# Mutations in a minibinder against bacterial HU-beta

The target is the bacterial DNA-binding protein HU-beta.

Target sequence: MTKTELVDNIAEKTGLTKKDSKQAVDAFLEVITDTLKSEATKDADERDKVQLIGFGSFEVRDRSARTGRNPQTGEELQIPARKVPAFKSGKGLKDAVNGDK

Starting binder sequence: SEKEEIIEILELLETEVENLLEDVRELAEKVKDPELLEALKELESELKKLFDEVEIGIYIPASEEQVKQMAERLQFLIEEFEIMEEAAD

Predicted complex (target, then binder):
């Protein structure tokens, strides 16, 4: 499913125009992006998540710098410190895709 | 590119391994049964090894076959956790 198809489905579900539905989808993505960008400037223990109850959450996680080793060649690799965005699915979404065991 | 797609899959796998690690640790804090707790600690250890392998795989990068093996290993560990989660109920 492309973004355009998603927008069309949202327009159908809501009765909104395709234009208004596209603006809503764009704003949704922008608010999540801006929130995580802002939270990335905070220490990990001070960060908030974008929590969508029953669906999942978006957050920023830290990755520490470390030395790794290529198991095929034995060569050492330098793995940089960085921040990554992460999504964690909630119980409601997991149950929905499994048909509610 | 194909290489970029592999890296994106590995980054998703890394996040999913970390999500499962969080779930394993959370359950281990609640469990009183020493045998189940030992099993959860073993699962945590396997997930830490997989996390390391996936992270290294991003920078090699790993081949499609290696990514498939990592995904299959994660699926196996998810199923093991589900069994332990049911046993804790």

All structures and outcomes here are computed, and no affinity is measured.

## E14Y, T15E and N19L

Following E14Y, T15E and N19L, the binder is predicted to bind far more weakly than the starting design, which remains the parent. In the parent's first helix, Glu14 forms salt bridges with target Arg63 and Arg82, Thr15 rests against target Ala86, and Asn19 hydrogen-bonds to target Arg61 and the Phe87 backbone. The mutant cannot be placed reliably, so its contacts are unknown. Lost polar pairing and a charge beside Ala86 are both plausible causes.

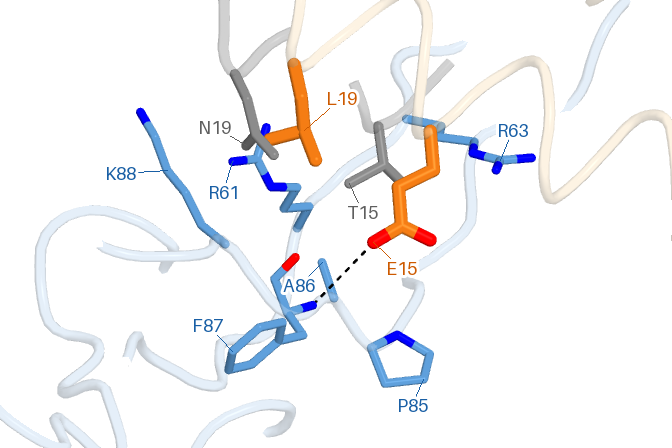
N19L and T15E near target Arg61, Ala86 and Phe87, with old side chains gray, new ones orange and target residues blue. In every panel, a dashed line is a polar contact in that particular model; a bond that most other predictions lack is treated as absent in the text.

## D52Y and E55D

D52Y with E55D is expected to weaken binding greatly. In the parent's second helix, Asp52 and Glu55 both pair with target Arg66, and Glu55 also lies against target Ile79. No dependable complex emerges for the mutant. Removing one acid and shortening the other may loosen the hold on Arg66.

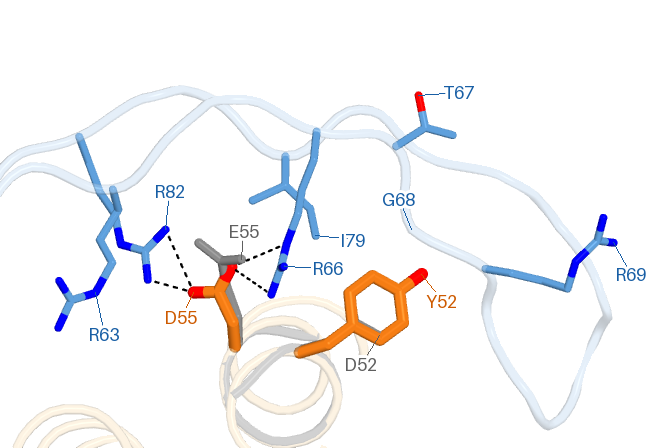
E55D and D52Y near target Arg66 and Ile79.

## E14D, E55V and Y59M

In the E14D, E55V and Y59M mutant, predicted recognition is far poorer than in the parent, and the binding mode is uncertain. Asp14 has less reach toward the target's arginines, Val55 cannot form a salt bridge, and Met59 lacks the ring that covers target Ile79, Pro80 and Arg82. Any of these could contribute.

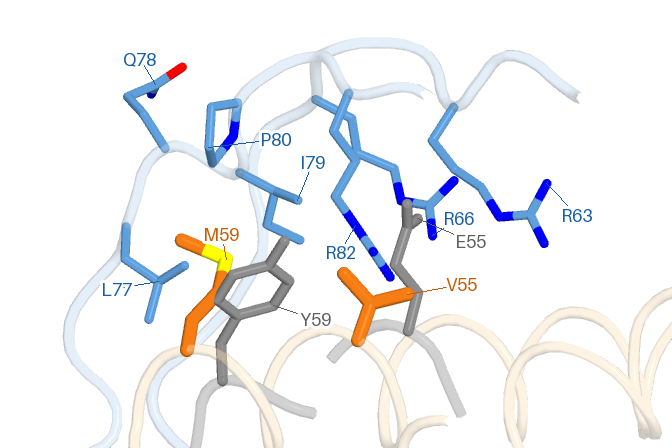
Y59M and E55V near target Arg66, Ile79, Pro80 and Arg82.

## E18Q, E22L and Y59H

Should E18Q, E22L and Y59H be made, predicted recognition deteriorates sharply. The parent's Glu18 pairs with target Arg61 and Arg63, and its Glu22 with target Arg61 and Lys88. The mutant, which has no reliable placement, neutralizes both acids and puts a smaller, more polar ring at position 59. These effects cannot be separated.

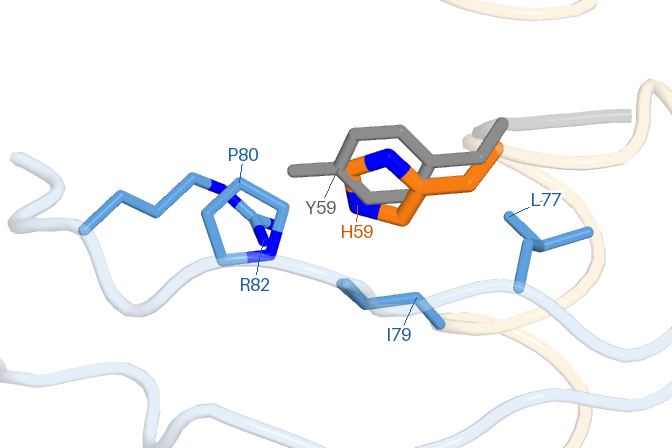
Y59H near target Ile79, Pro80 and Arg82.

## E53D and Y59F

Binding is modelled for E53D with Y59F, which together help it, and this mutant becomes the parent. Phe59 loses the tyrosine's hydrogen bond to target Arg82 but still covers Ile79, Pro80 and Arg82. Binder Asp52 gains packing against target Arg66, and Glu55 against Arg82. The ring thus appears to matter more than its hydroxyl. Position 53 makes no persistent contact in either form, though an indirect contribution is possible.

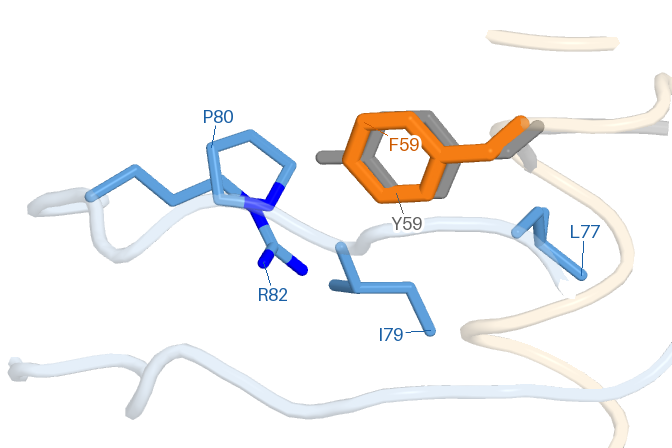
Y59F near target Ile79, Pro80 and Arg82.

## D23M, F59Y and I60V

Following D23M, F59Y and I60V, the binder is predicted to bind much more weakly than the parent. Asp23, in the first helix, forms salt bridges with target Lys88 and Lys94, whereas Met23 only grazes Lys94. Tyr59 regains its hydrogen bond to target Arg82, and Val60, in the following loop, keeps target Asn70 and adds Leu77. The lost charge is a likely cause, although reversing Y59F may also cost something.

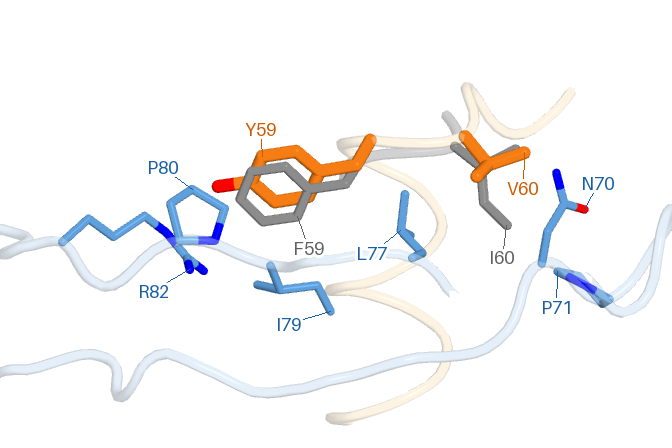
F59Y and I60V near target Asn70, Leu77 and Arg82.

## E14Q, N19I and D52E

E14Q, N19I and D52E together are expected to leave binding about as it is, so the parent is retained. Gln14 trades salt bridges for hydrogen bonds to target Arg63 and Arg82. Ile19 loses the asparagine's hydrogen bonds but still lies against target Lys88, and Glu52 keeps its backbone hydrogen bond and packing with target Arg66 without the salt bridge. Binder Thr15 shifts from target Ala86 to a hydrogen bond with Arg63, and Asp23 releases Lys88. Some charge pairs evidently can go, perhaps because hydrogen bonds compensate.

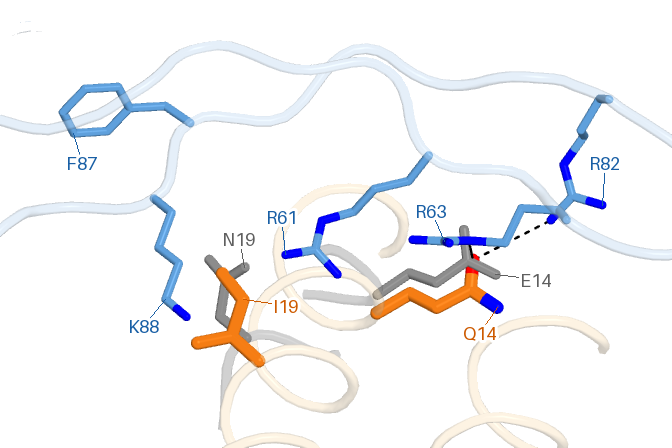
E14Q and N19I near target Arg63, Arg82 and Lys88.

## E16I, E18W and E22Q

In the E16I, E18W and E22Q mutant, computed recognition is far poorer than in the parent, with no trustworthy complex. Glu16 only brushes target Phe87 in the parent, but Glu18 and Glu22 both pair with target Arg61. Neutralizing these two again accompanies a large loss, and the bulky tryptophan may also crowd the site.

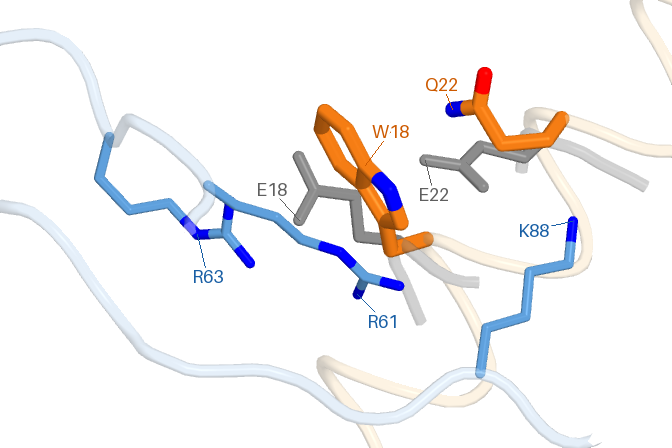
E18W and E22Q near target Arg61, Arg63 and Lys88.

## E14R, D52N and F59A

Should E14R, D52N and F59A be made, predicted recognition falls steeply, and the binder's position becomes uncertain. Arg14 brings positive charge to a site facing target Arg63 and Arg82, Asn52 removes an acid beside target Arg66, and Ala59 gives up the ring. Repulsion and lost packing are both reasonable explanations.

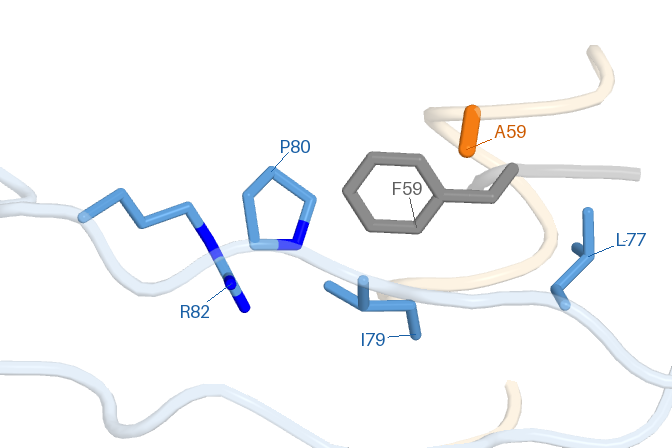
F59A near target Ile79, Pro80 and Arg82.

## L12E, E22M and E55D

Modelling of L12E, E22M and E55D indicates that the combination hurts binding. Position 12 makes no lasting contact before or after. Met22 rests against target Lys88 in place of the glutamate's salt bridges. Asp55 still pairs with target Arg66 and Arg82 but loses packing against Ile79 and Arg82, while binder Asp52 loses its packing against Arg66. The extra methylene of Glu55 may therefore matter alongside its charge.

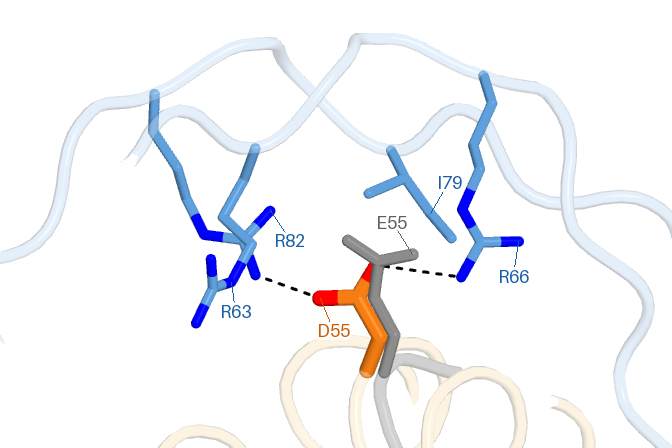
E55D near target Arg66, Ile79 and Arg82.

## T15V, E22M and I56V

Following T15V, E22M and I56V, the binder is predicted to bind more strongly, and this mutant becomes the parent. Val15 keeps the contact with target Ala86, replacing a hydroxyl with a methyl that should suit this nonpolar partner. Met22 gives up salt bridges to target Arg61 and Lys88, but lies along Lys88 and removes a like charge near target Glu59. Val56 touches target Gly68 as isoleucine does. No single mutation can be credited, but E22M is compatible with a gain, which casts more suspicion on E55D in the previous mutant.

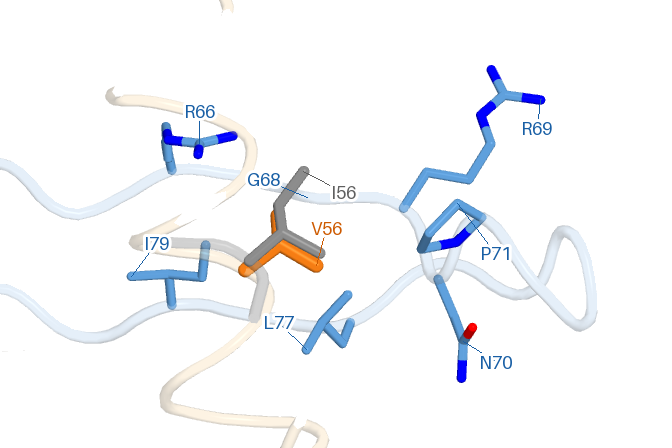
I56V near target Gly68 and Arg69.

## V15N, M22E and K32R

V15N, M22E and K32R together are expected to weaken binding. Asn15 stays against target Ala86 and adds hydrogen bonds with Arg61, Arg63 and the Pro85 backbone. Glu22 recovers its salt bridges along with its proximity to target Glu59, and loop position 32 remains out of steady contact. The added polar contacts may fail to repay the cost of shedding water, or the restored repulsion may outweigh them.

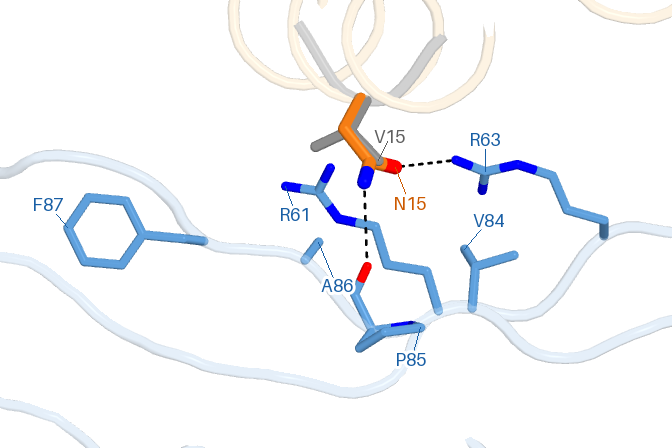
V15N near target Arg61, Arg63, Pro85 and Ala86.

## E18V, F51K and E55F

In the E18V, F51K and E55F mutant, predicted recognition is much poorer than in the parent, and no reliable complex forms in the model. Acids that pair with target Arg61, Arg63, Arg66 and Arg82 are removed. Phe51, which lies against target Arg63 from the second helix, becomes a lysine that could repel it. All three changes plausibly oppose this basic surface.

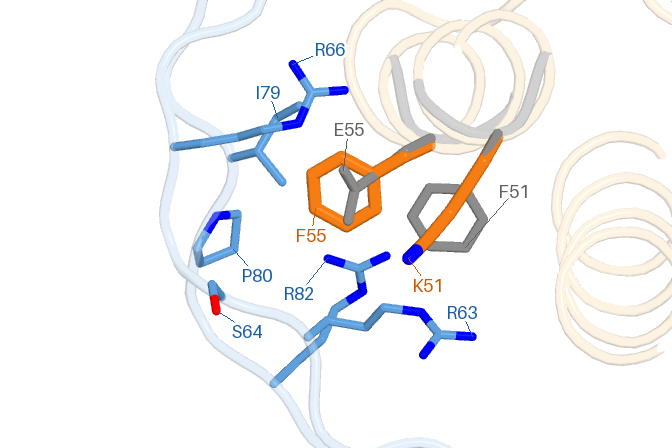
E55F and F51K, laid onto the parent's pose, near target Arg63, Arg66 and Arg82.

## L12E, G57L and K68R

Should L12E, G57L and K68R be made, predicted recognition improves, and this mutant becomes the parent. Binder positions 12 and 68 stay out of regular contact, and Leu57 just reaches target Pro71. Binder Ile60 gains packing against Pro71 and binder Gln66 a hydrogen bond to target Gln72, while Val56 leaves target Gly68. Replacing a helical glycine may steady the second helix and help present the loop after it, but G57L is not tested alone.

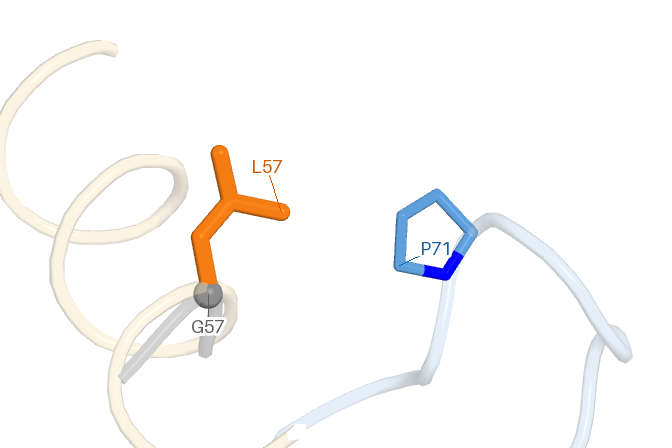
G57L near target Pro71.

## A62V and E72S

Binding is computed for A62V with E72S, which neither help nor hurt appreciably, and the parent stands. The binder's loop residue Ala62 has only a glancing contact with target Gln72, which Val62 does not maintain. Binder position 72, in the third helix, has no consistent partner in either form. Both appear peripheral.

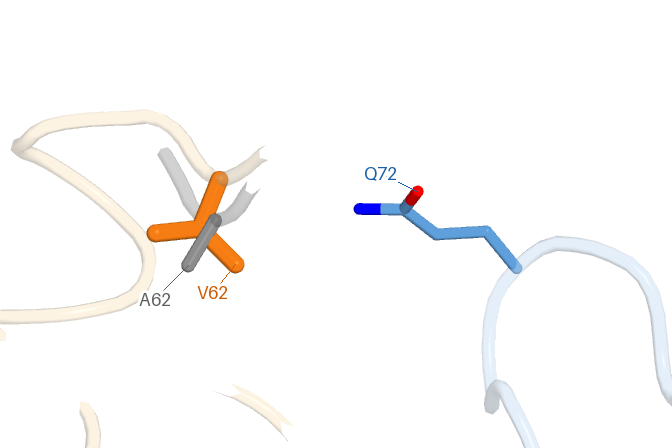
A62V near target Gln72.

## I60V and Q69R

Following I60V and Q69R, the binder is predicted to bind about as strongly as before, and neither mutation is kept. Val60 retains target Asn70 and exchanges Pro71 for Leu77, apparently an even trade. Binder position 69 makes no stable contact either way. This tolerance suggests that I60V is not the main cause of the earlier loss with D23M and F59Y.

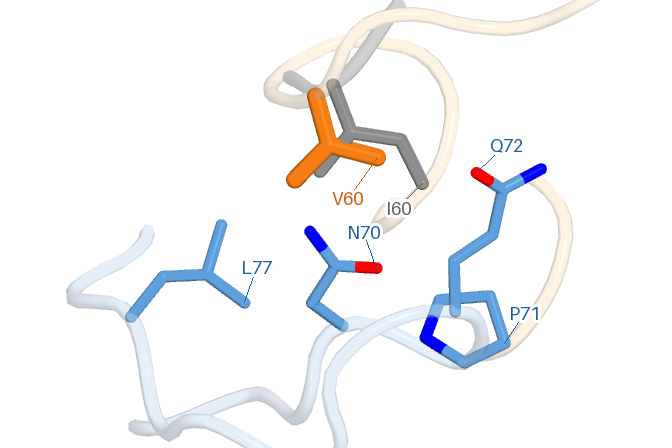
I60V near target Asn70, Pro71 and Leu77.

## V15Y, E16K and F51I

V15Y, E16K and F51I together are expected to weaken binding severely, leaving the complex poorly defined. Tyrosine may be too large for the space Val15 occupies against target Ala86. Lys16 reverses a charge near a basic surface, and Ile51 removes the ring beside target Arg63. Their individual effects are unresolved.

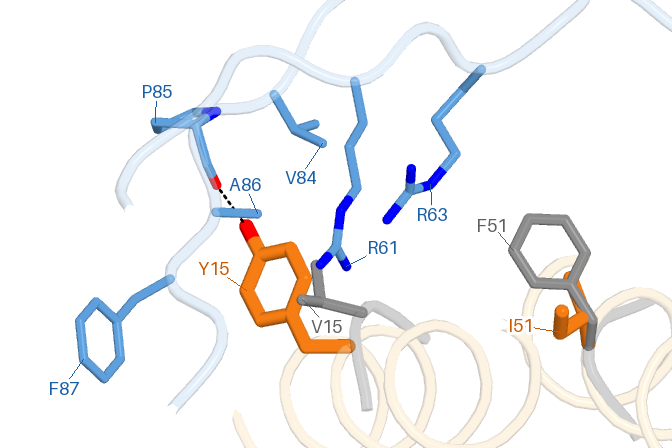
V15Y and F51I near target Arg63 and Ala86.

## I9A, I60V and E64P

In the I9A, I60V and E64P mutant, predicted recognition is about equal to that of the parent, which is retained. Val60 again touches target Asn70 and Leu77 instead of Asn70 and Pro71. Binder positions 9 and 64 have no sustained target contact. Proline may be tolerated because position 64 lies near the start of the third helix.

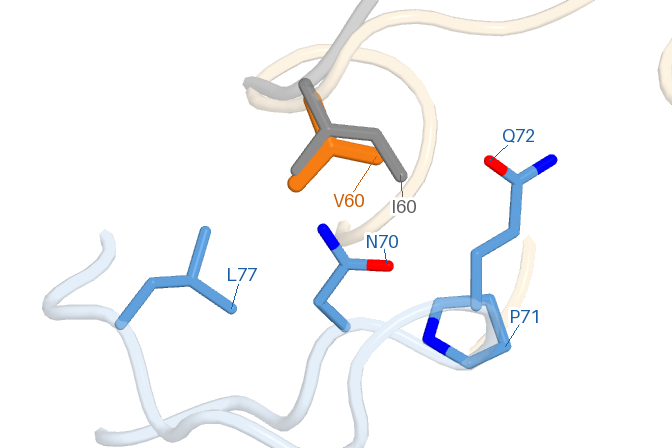
I60V near target Asn70, Pro71 and Leu77.

## E14L, V15K and E18L

Should E14L, V15K and E18L be made, predicted recognition deteriorates greatly, and the binder cannot be positioned with confidence. Leucines can form neither salt bridges nor side-chain hydrogen bonds with target Arg61, Arg63 and Arg82. Lys15 adds a long, positive side chain near these arginines, probably worsening the mismatch.

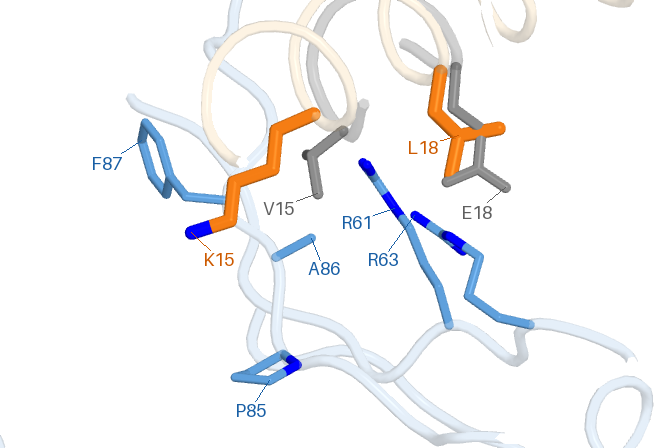
V15K and E18L near target Arg61, Arg63 and Ala86.

## The final design

The best design is the L12E, G57L and K68R mutant, which also carries E53D, Y59F, T15V, E22M and I56V. Its interface is modelled with confidence, and it is predicted to bind far better than the starting design.

Final binder sequence: SEKEEIIEILEELEVEVENLLMDVRELAEKVKDPELLEALKELESELKKLFDDVEVLIFIPASEEQVRQMAERLQFLIEEFEIMEEAAD

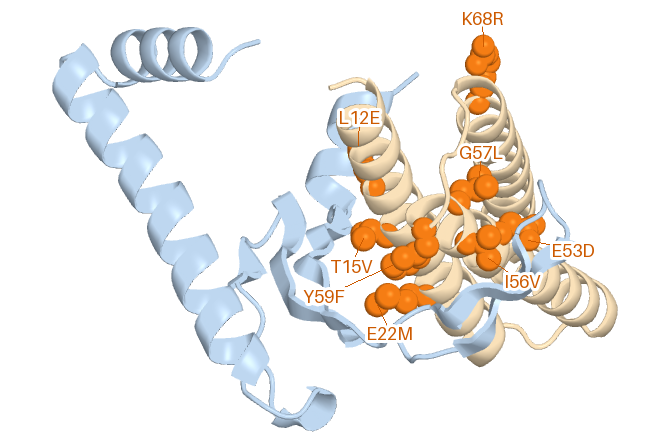
The final complex, with the target pale blue, the binder pale orange and side chains that differ from the start as orange spheres.

## What the target wants from a binder

The predictions favor acids facing the target's basic residues: binder Glu14 at Arg63 and Arg82, Glu18 at Arg61 and Arg63, Asp23 at Lys88 and Lys94, Asp52 at Arg66, and Glu55 at Arg66 and Arg82. Every mutant that replaces Glu18, Asp23 or Glu55 fares worse, although always alongside other mutations. Gln14, Ile19 and Glu52 are tolerated together, so the hydrogen bonds of binder Asn19 appear dispensable in that setting.

Among these charges, the predictions favor well-sized nonpolar groups: Val15 against target Ala86, Met22 along Lys88, Phe51 against Arg63, and Phe59 over Ile79, Pro80 and Arg82. Binder position 60 accepts isoleucine or valine beside target Asn70, and Leu57 accompanies added contact with the target's Pro71 and Gln72 loop.

The changes to avoid, as inferred from combined mutations, are positive charges at binder positions 14, 15 and 51, bulk at 15, an acid at 22 near target Glu59, a shortened or neutral side chain at 55, and loss of the phenyl ring at 51 or 59. Additional hydrogen bonds do not by themselves ensure better predicted binding.